Design review of a minibinder against a bacterial DUF503 domain-containing protein

Target, the DUF503 domain-containing protein: MVVGTLKVEFLLFDNRSLKGKRKVVRSMVDKVKSKFNAAVAEVGANDKWQKIELGISTVGNDRRHVDSSLNHILDFLESLCLAQIVNTEIDIISM

Starting minibinder: MSKREYVRYLKKAMRRAERKPPTKKQRENLLKIIEYGKKLAKDDPELRKEVEEIERKLEEIAKNQ

Co-folded model of the target and the binder:
Amino acid sequence: MVVGTLKVEFLLFDNRSLKGKRKVVRSMVDKVKSKFNAAVAEVGANDKWQKIELGISTVGNDRRHVDSSLNHILDFLESLCLAQIVNTEIDIISM
Amino acid sequence: MSKREYVRYLKKAMRRAERKPPTKKQRENLLKIIEYGKKLAKDDPELRKEVEEIERKLEEIAKNQ
Repeated sequence: MVVGTLKVEFLLFDNRSLKGKRKVVRSMVDKVKSKFNAAVAEVGANDKWQKIELGISTVGNDRRHVDSSLNHILDFLESLCLAQIVNTEIDIISM
Repeated sequence: MSKREYVRYLKKAMRRAERKPPTKKQRENLLKIIEYGKKLAKDDPELRKEVEEIERKLEEIAKNQ
């Protein structure tokens, strides 16, 4: 069994409220979940208005397939242009 | 977020754009982030130069597309 994780850090430069940030986060989460078989949640910076930390996980039976799936999710997030990606981290765990 | 921290994130975003050329929509969003950075750096000449350097790099990427 292979588990992959993707952490993405975003800059939300023009946001002035936690409410505004929550709208963006909800949109990202809903869009990823509607297109991909993955778990998605905000995993940090919860009290920061201008920063989003999104965590994604998926499972499969092959490291290359899991890695490819996470990169497709990352490409999708980048294409949405809902906030600026400033950092990414992928981890692949065989168990 | 401090002005220096904002510019640090802007530099990170720019490094990503150098590795993978941005789409038109992504470039437009980067320009907005840069313009905000110039506003933040209005009274800090060194920080303003850093932001303007980032703008020049984005313009170079656009020329090569």

All structures and effects on binding described here were computed, and none was measured.

Trial 1 made the substitution K12Y in the binder, and the variant was expected to be a weaker binder than the start. K12, in the first helix, had rested against target V86, whereas the tyrosine variant could not be placed reliably on the target. A rigid ring may have fitted there less easily than a flexible chain.

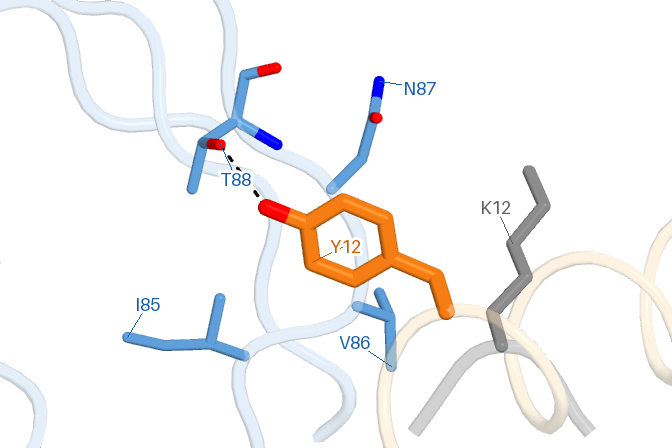
K12Y near target V86 and N87, with the old side chain in gray, the new one in orange and target residues in blue. Here and below, any dashes link polar atoms that lie close in one sampled model; some don't hold up in repeat predictions, and the text doesn't count them.

Y36S, in trial 2, was expected to make a much weaker binder. Y36, in the second helix, had lain against target F13, and with serine the binding arrangement became uncertain. Serine probably offered too little nonpolar surface beside that aromatic ring.

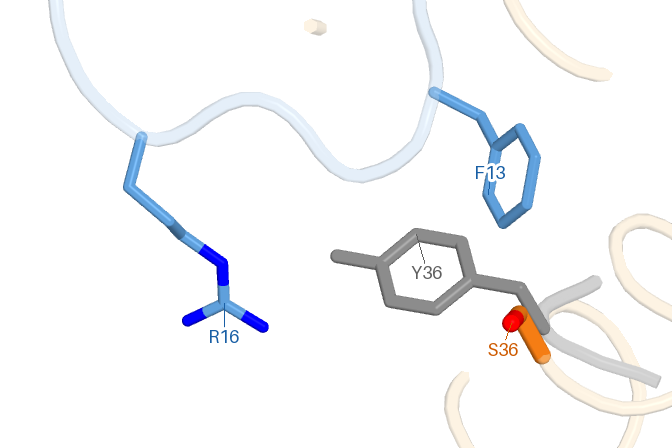
Y36S laid onto the earlier design's pose, near target F13 and R16.

Trial 3 tested Y6V, for which the expectation was a far weaker binder. Binder Y6 had covered target L11 and F13, and no dependable complex emerged without it. Valine is shorter and less suited to a helix, either of which could have contributed.

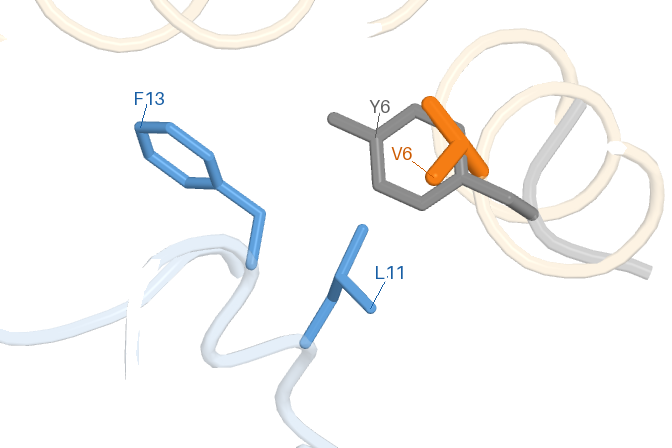
Y6V superposed on the earlier design's pose, beside target L11 and F13.

With R16E+L30F, trial 4 was expected to yield a much weaker binder. Binder R16 had formed a salt bridge with target E78 and leaned on I85 and V86, while binder L30 had met target Q84. The variant's position was unresolved. Putting an acid opposite E78 was a plausible cause, but its effect could not be separated from that of the added ring.

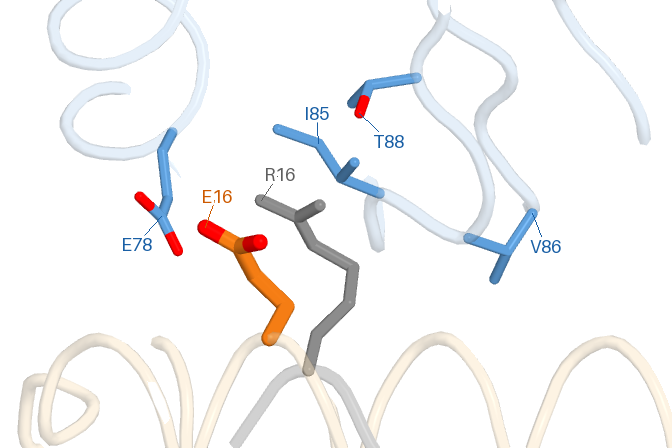
R16E with target E78, I85, V86 and T88.

Trial 5 combined R16K+I33Y, and a weaker binder was expected. Lysine kept the salt bridge to target E78 but lost arginine's contacts with I85 and V86. Tyrosine retained isoleucine's contacts with target F13 and Q84, reached L11, and hydrogen bonded to the backbone of L11 and Q84. Those additions did not make the pair favorable, though either substitution could have carried the cost.

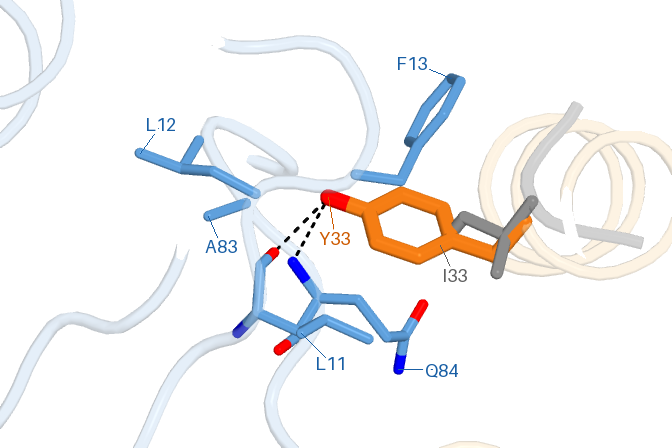
I33Y among target L11, F13 and Q84.

The A13Y variant of trial 6 was expected to be a far weaker binder. Binder A13 had sat against target Q84, and the tyrosine version had no clear placement. The likely reading was that a space suited to a methyl group could not take a large ring.

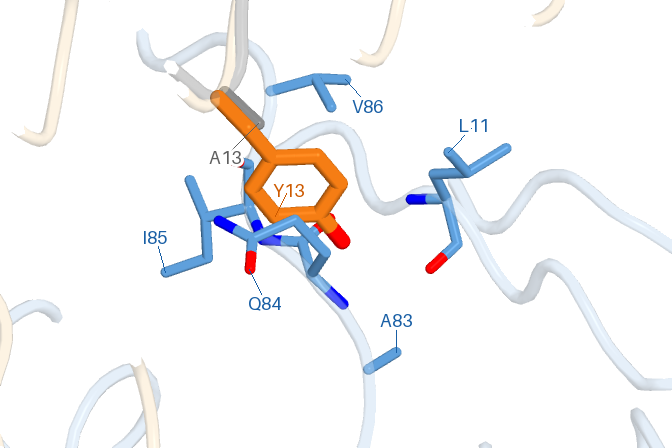
A13Y overlaid on the earlier design's pose, near target Q84, I85 and V86.

In trial 7, K25D gave what was expected to be a weaker binder. Binder K25 had touched target C81, and with aspartate the complex was not modelled convincingly. The substitution shortened the side chain and reversed its charge, and either change might have mattered.

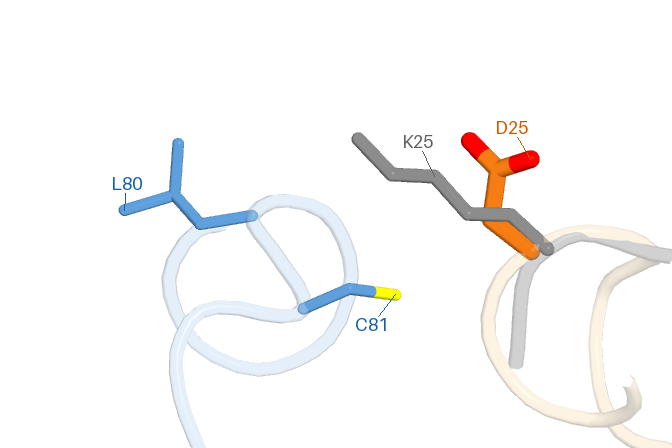
K25D laid onto the earlier design's pose, beside target L80 and C81.

Trial 8 introduced Y6L+K25Y and was expected to produce a much weaker binder. The original residues had contacted target L11 and F13 from position 6 and target C81 from position 25. The variant's placement was too doubtful to reveal new contacts, and the loss could not be assigned to either substitution.

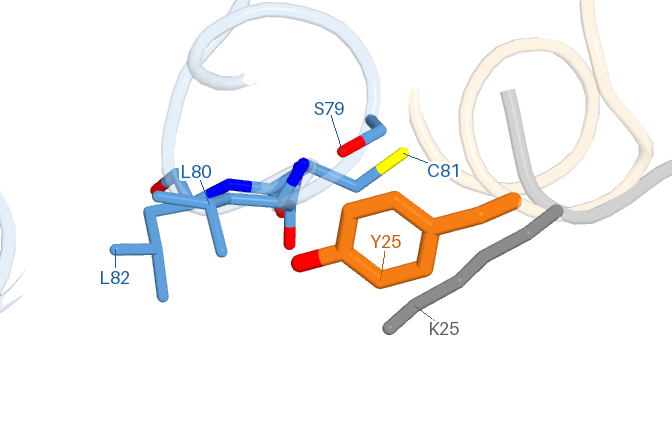
K25Y superposed on the earlier design's pose, near target S79, L80 and C81.

I33L followed in trial 9, with a weaker binder expected. Isoleucine had contacted target F13 and Q84, whereas leucine contacted L11 and F13, and binder Y6 also came away from F13. Since these side chains are equal in size and similarly nonpolar, shape appeared to matter here.

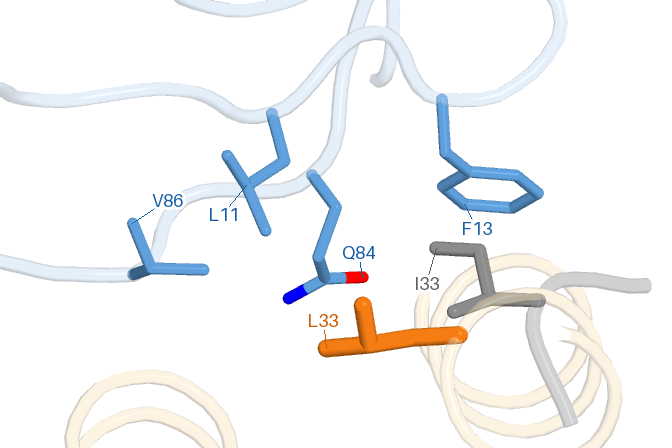
I33L with target L11, F13, Q84 and V86.

Trial 10, Y36V, left expected binding about the same. Valine only grazed target F13, where tyrosine had rested against it. Binder Y6 also lost F13, but binder N29 picked it up and binder M1 reached target K51. The ring at position 36 thus seemed dispensable. Valine's nonpolar character may have distinguished it from serine, although the contacts did not establish this. The starting design remained the parent sequence, the one on which each new trial was built.

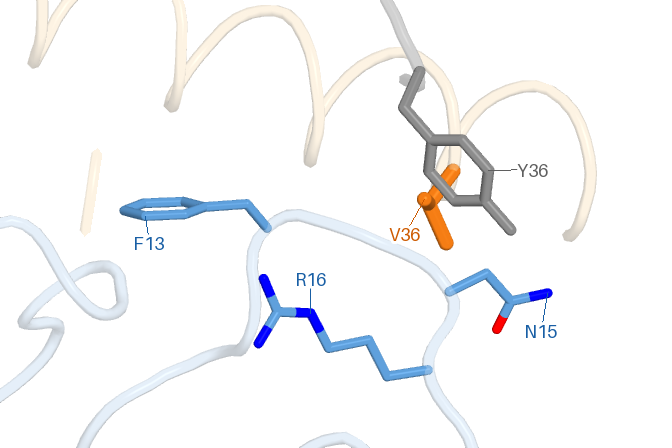
Y36V near target F13, N15 and R16.

Trial 11 made Y9E, and the result was expected to be a stronger binder. Tyrosine had hydrogen bonded to target K51 and lain against K51 and V86. Glutamate instead formed a salt bridge with K51 and touched target L11, despite lying near the target's own negatively charged E9. Elsewhere, binder E5 paired with target K48, and binder M1 and Y6 reached target K51 and Q50, respectively. Binder Y6 lost target F13, binder K20 lost its salt bridge to target D75, and binder Q26 lost its hydrogen bond to the target E78 backbone. A smaller side chain may have let the first helix settle more favorably. Y9E entered the parent sequence.

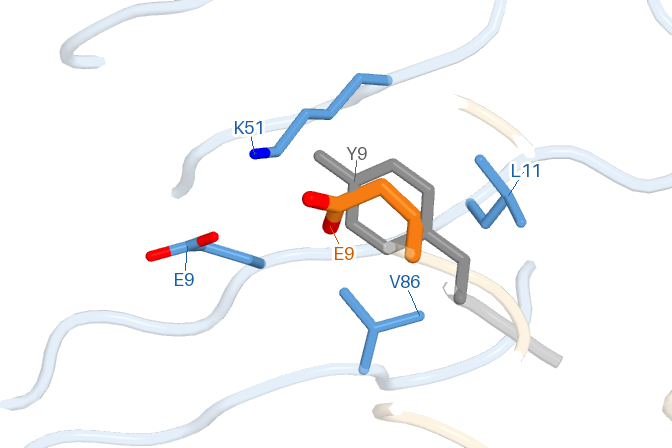
Binder Y9E with target E9, L11, K51 and V86.

I33T, in trial 12, was expected to make a much stronger binder. Threonine touched target L11, F13 and Q84, just as isoleucine had in this parent sequence, so its own partners did not explain the gain. Binder Y6 moved from target Q50 back to F13, binder E9 reached target V86, and binder K20 regained target D75. Binder M1 and N29 lost target K51 and F13, respectively. Threonine branches close to the backbone like isoleucine but is smaller and more polar, which may have suited a site bordered by both nonpolar residues and a glutamine. I33T was carried forward.

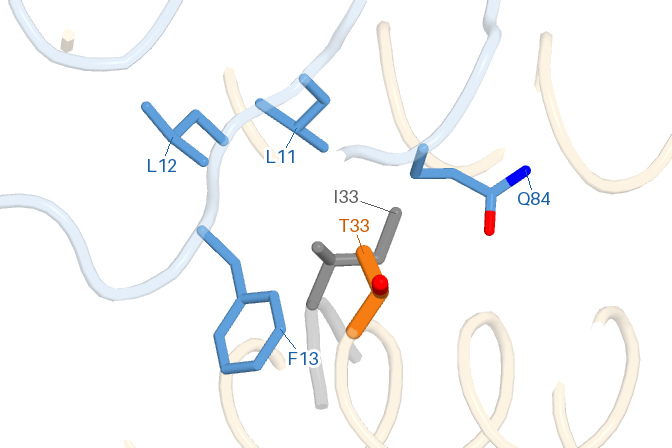
I33T among target L11, L12, F13 and Q84.

For N29V+V51A, in trial 13, the expectation was a stronger binder. N29 had touched target C81 and hydrogen bonded to Q84, while valine gave up that bond and fitted against F13, C81 and Q84. Position 51, in the binder's third helix, made no lasting target contact with either residue. Binder Y6 exchanged target F13 for Q50 and a hydrogen bond to the L12 backbone, and binder M1 regained target K51. Binder E9 and K20 lost target V86 and D75, respectively. Better nonpolar packing at position 29 was a plausible explanation, but neither substitution was tested alone. Both joined the parent sequence.

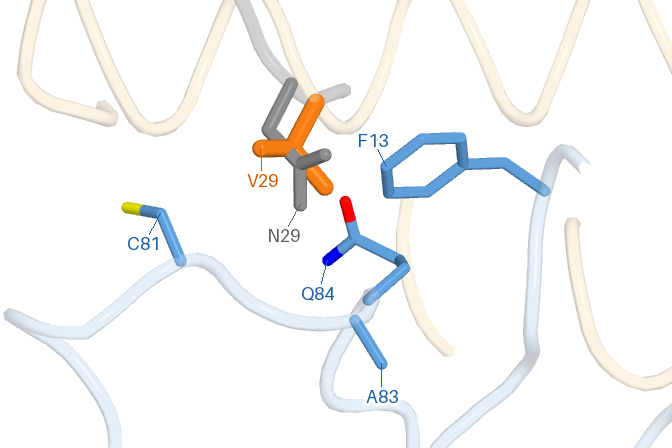
N29V with target F13, C81, A83 and Q84.

Trial 14 tested K39H, which was expected to bind about as well as the parent sequence. Binder K39 had stood near the like charge of target R16, and histidine had no consistent partner on the target. Removing that apparent repulsion brought no clear benefit, suggesting it had cost little, and K39 stayed.

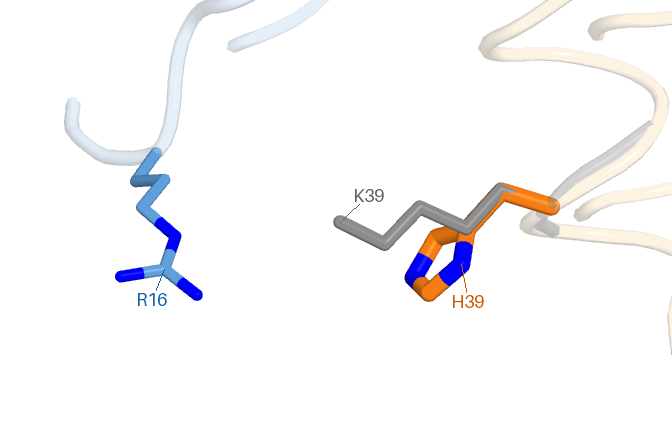
K39H beside target R16.

With Y6R in trial 15, a weaker binder was expected. Arginine preserved the contact with target L11 and the hydrogen bond to the L12 backbone, and it hydrogen bonded to Q50 where tyrosine had packed against it. Binder E9, L10 and Y36 also gained contacts with target V86, L11 and D14, respectively. Taken with Y6V, this suggested that tyrosine's broad, flat ring was worth more than the extra contacts. Y6 was retained.

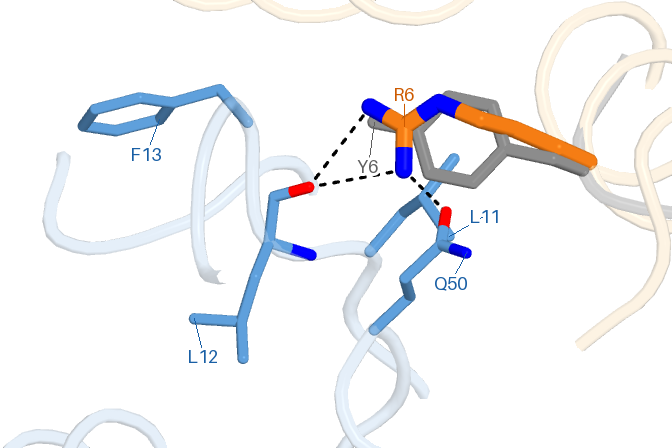
Y6R with target L11, L12, F13 and Q50.

In trial 16, binder E9L made no appreciable difference to expected binding. Leucine lay against target L11, K51 and V86, giving up the salt bridge to K51 but also avoiding the like charge of target E9. The salt bridge therefore appeared optional. Glutamate and leucine were both smaller than the original tyrosine and both reached L11, which may have mattered more. The parent sequence kept glutamate.

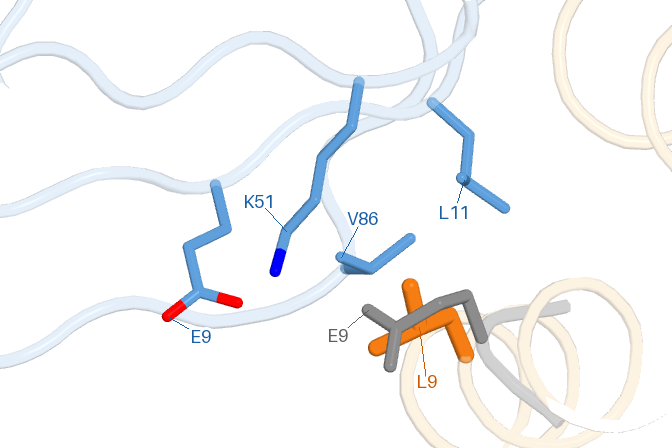
Binder E9L near target E9, L11, K51 and V86.

The K12Q variant of trial 17 was expected to be a comparable binder. Glutamine rested on target V86 as lysine had, and binder E9 also reached V86. Alongside K12Y, this implied that a slim, flexible chain counted for more here than positive charge. The substitution was not adopted.

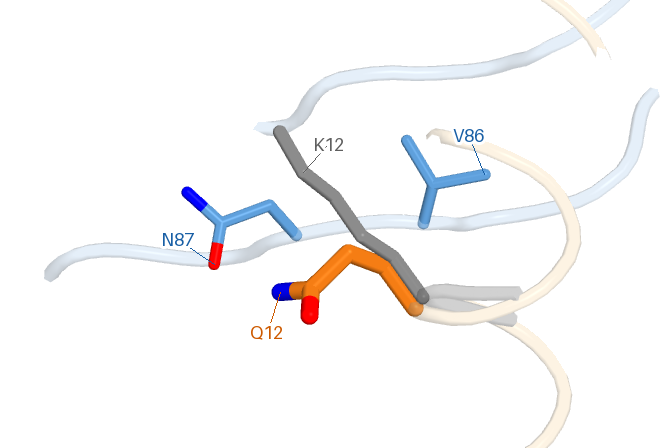
K12Q beside target V86 and N87.

Trial 18 paired M1Q+T33I, giving what was expected to be a much weaker binder. M1 had contacted target L11, Q50 and K51 and made a backbone hydrogen bond to Q50, whereas glutamine only brushed K48 and Q50. Isoleucine touched target F13 and Q84 in place of threonine's L11 and Q84. Binder Q26 and L30 lost their hydrogen bonds with target E78 and Q84, while binder K20 and Y36 gained polar links to target D75 and Q50. The outcome agreed with the earlier preference for threonine, but the share due to M1Q was unknown. Neither substitution was kept.

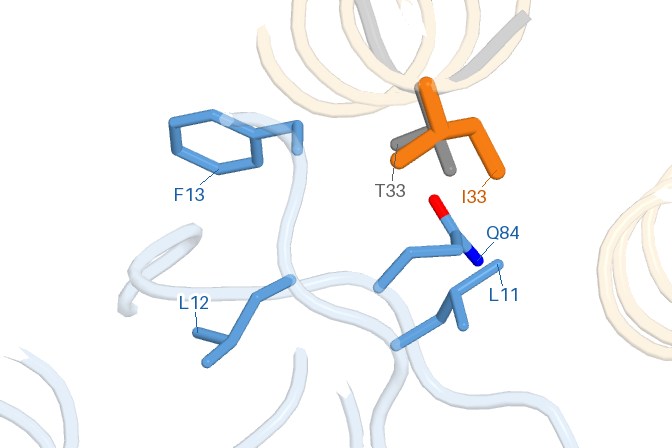
T33I among target L11, L12, F13 and Q84.

K25I, in trial 19, was expected to be a far weaker binder. Isoleucine still touched target C81, and the only contact lost was between binder M1 and target K51, which hardly explained so large an effect. Together with K25D, it suggested that lysine's length, flexibility or charge mattered. The parent sequence was unchanged.

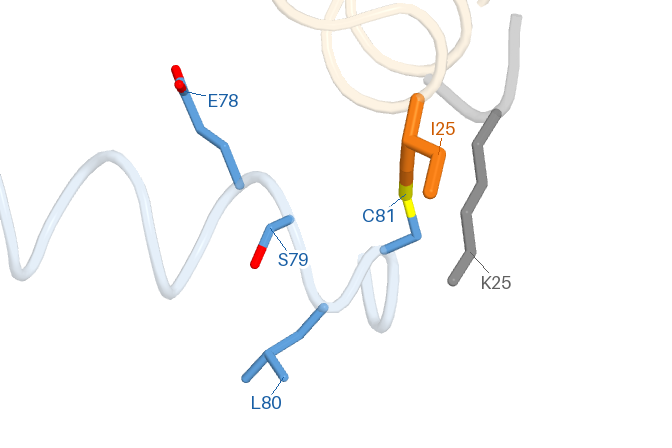
K25I near target E78, S79, L80 and C81.

The best design overall came from trial 13 and carried Y9E+N29V+I33T+V51A. It was expected to be a much stronger binder than the start, and its interface was predicted with confidence.

Its sequence: MSKREYVRELKKAMRRAERKPPTKKQREVLLKTIEYGKKLAKDDPELRKEAEEIERKLEEIAKNQ

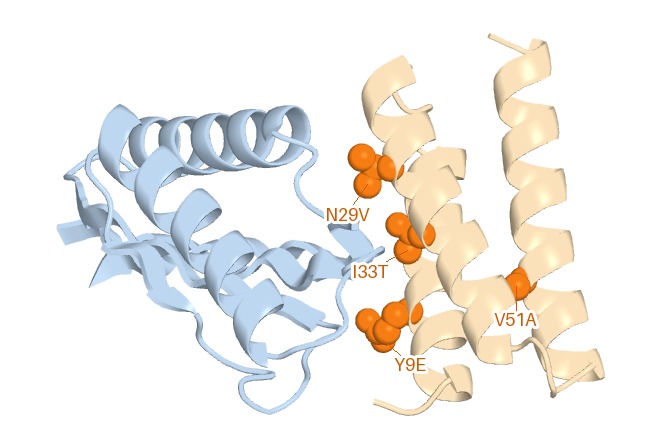
The whole final complex, with the target in pale blue, the binder in pale orange and the side chains that differ from the start as orange spheres.

The predictions favored two binder helices covering target L11, F13, C81, Q84 and V86, with polar contacts around them. On the first helix, they favored tyrosine at position 6 against target L11 and Q50, a medium-sized glutamate or leucine at 9, a flexible lysine or glutamine at 12, and a small alanine at 13. Binder R16 paired with target E78, lay along I85 and V86 and hydrogen bonded to T88. Binder M1 contacted target L11, Q50 and K51, and binder L30 met target Q84. These three binder residues seemed worth keeping, although each was changed only alongside another substitution.

On the second helix, the clearest predicted gain came from a small, branched threonine at position 33. The favored design also had lysine at 25 beside target C81, glutamine at 26 bonded to the target E78 backbone, and valine at 29, whose support came jointly with V51A. Binder K32 and Y36 flanked target F13, with valine tolerated at 36. The predictions argued against bulky rings at binder positions 12 and 13, valine or arginine at 6, aspartate or isoleucine at 25, larger nonpolar side chains at 33, and serine at 36.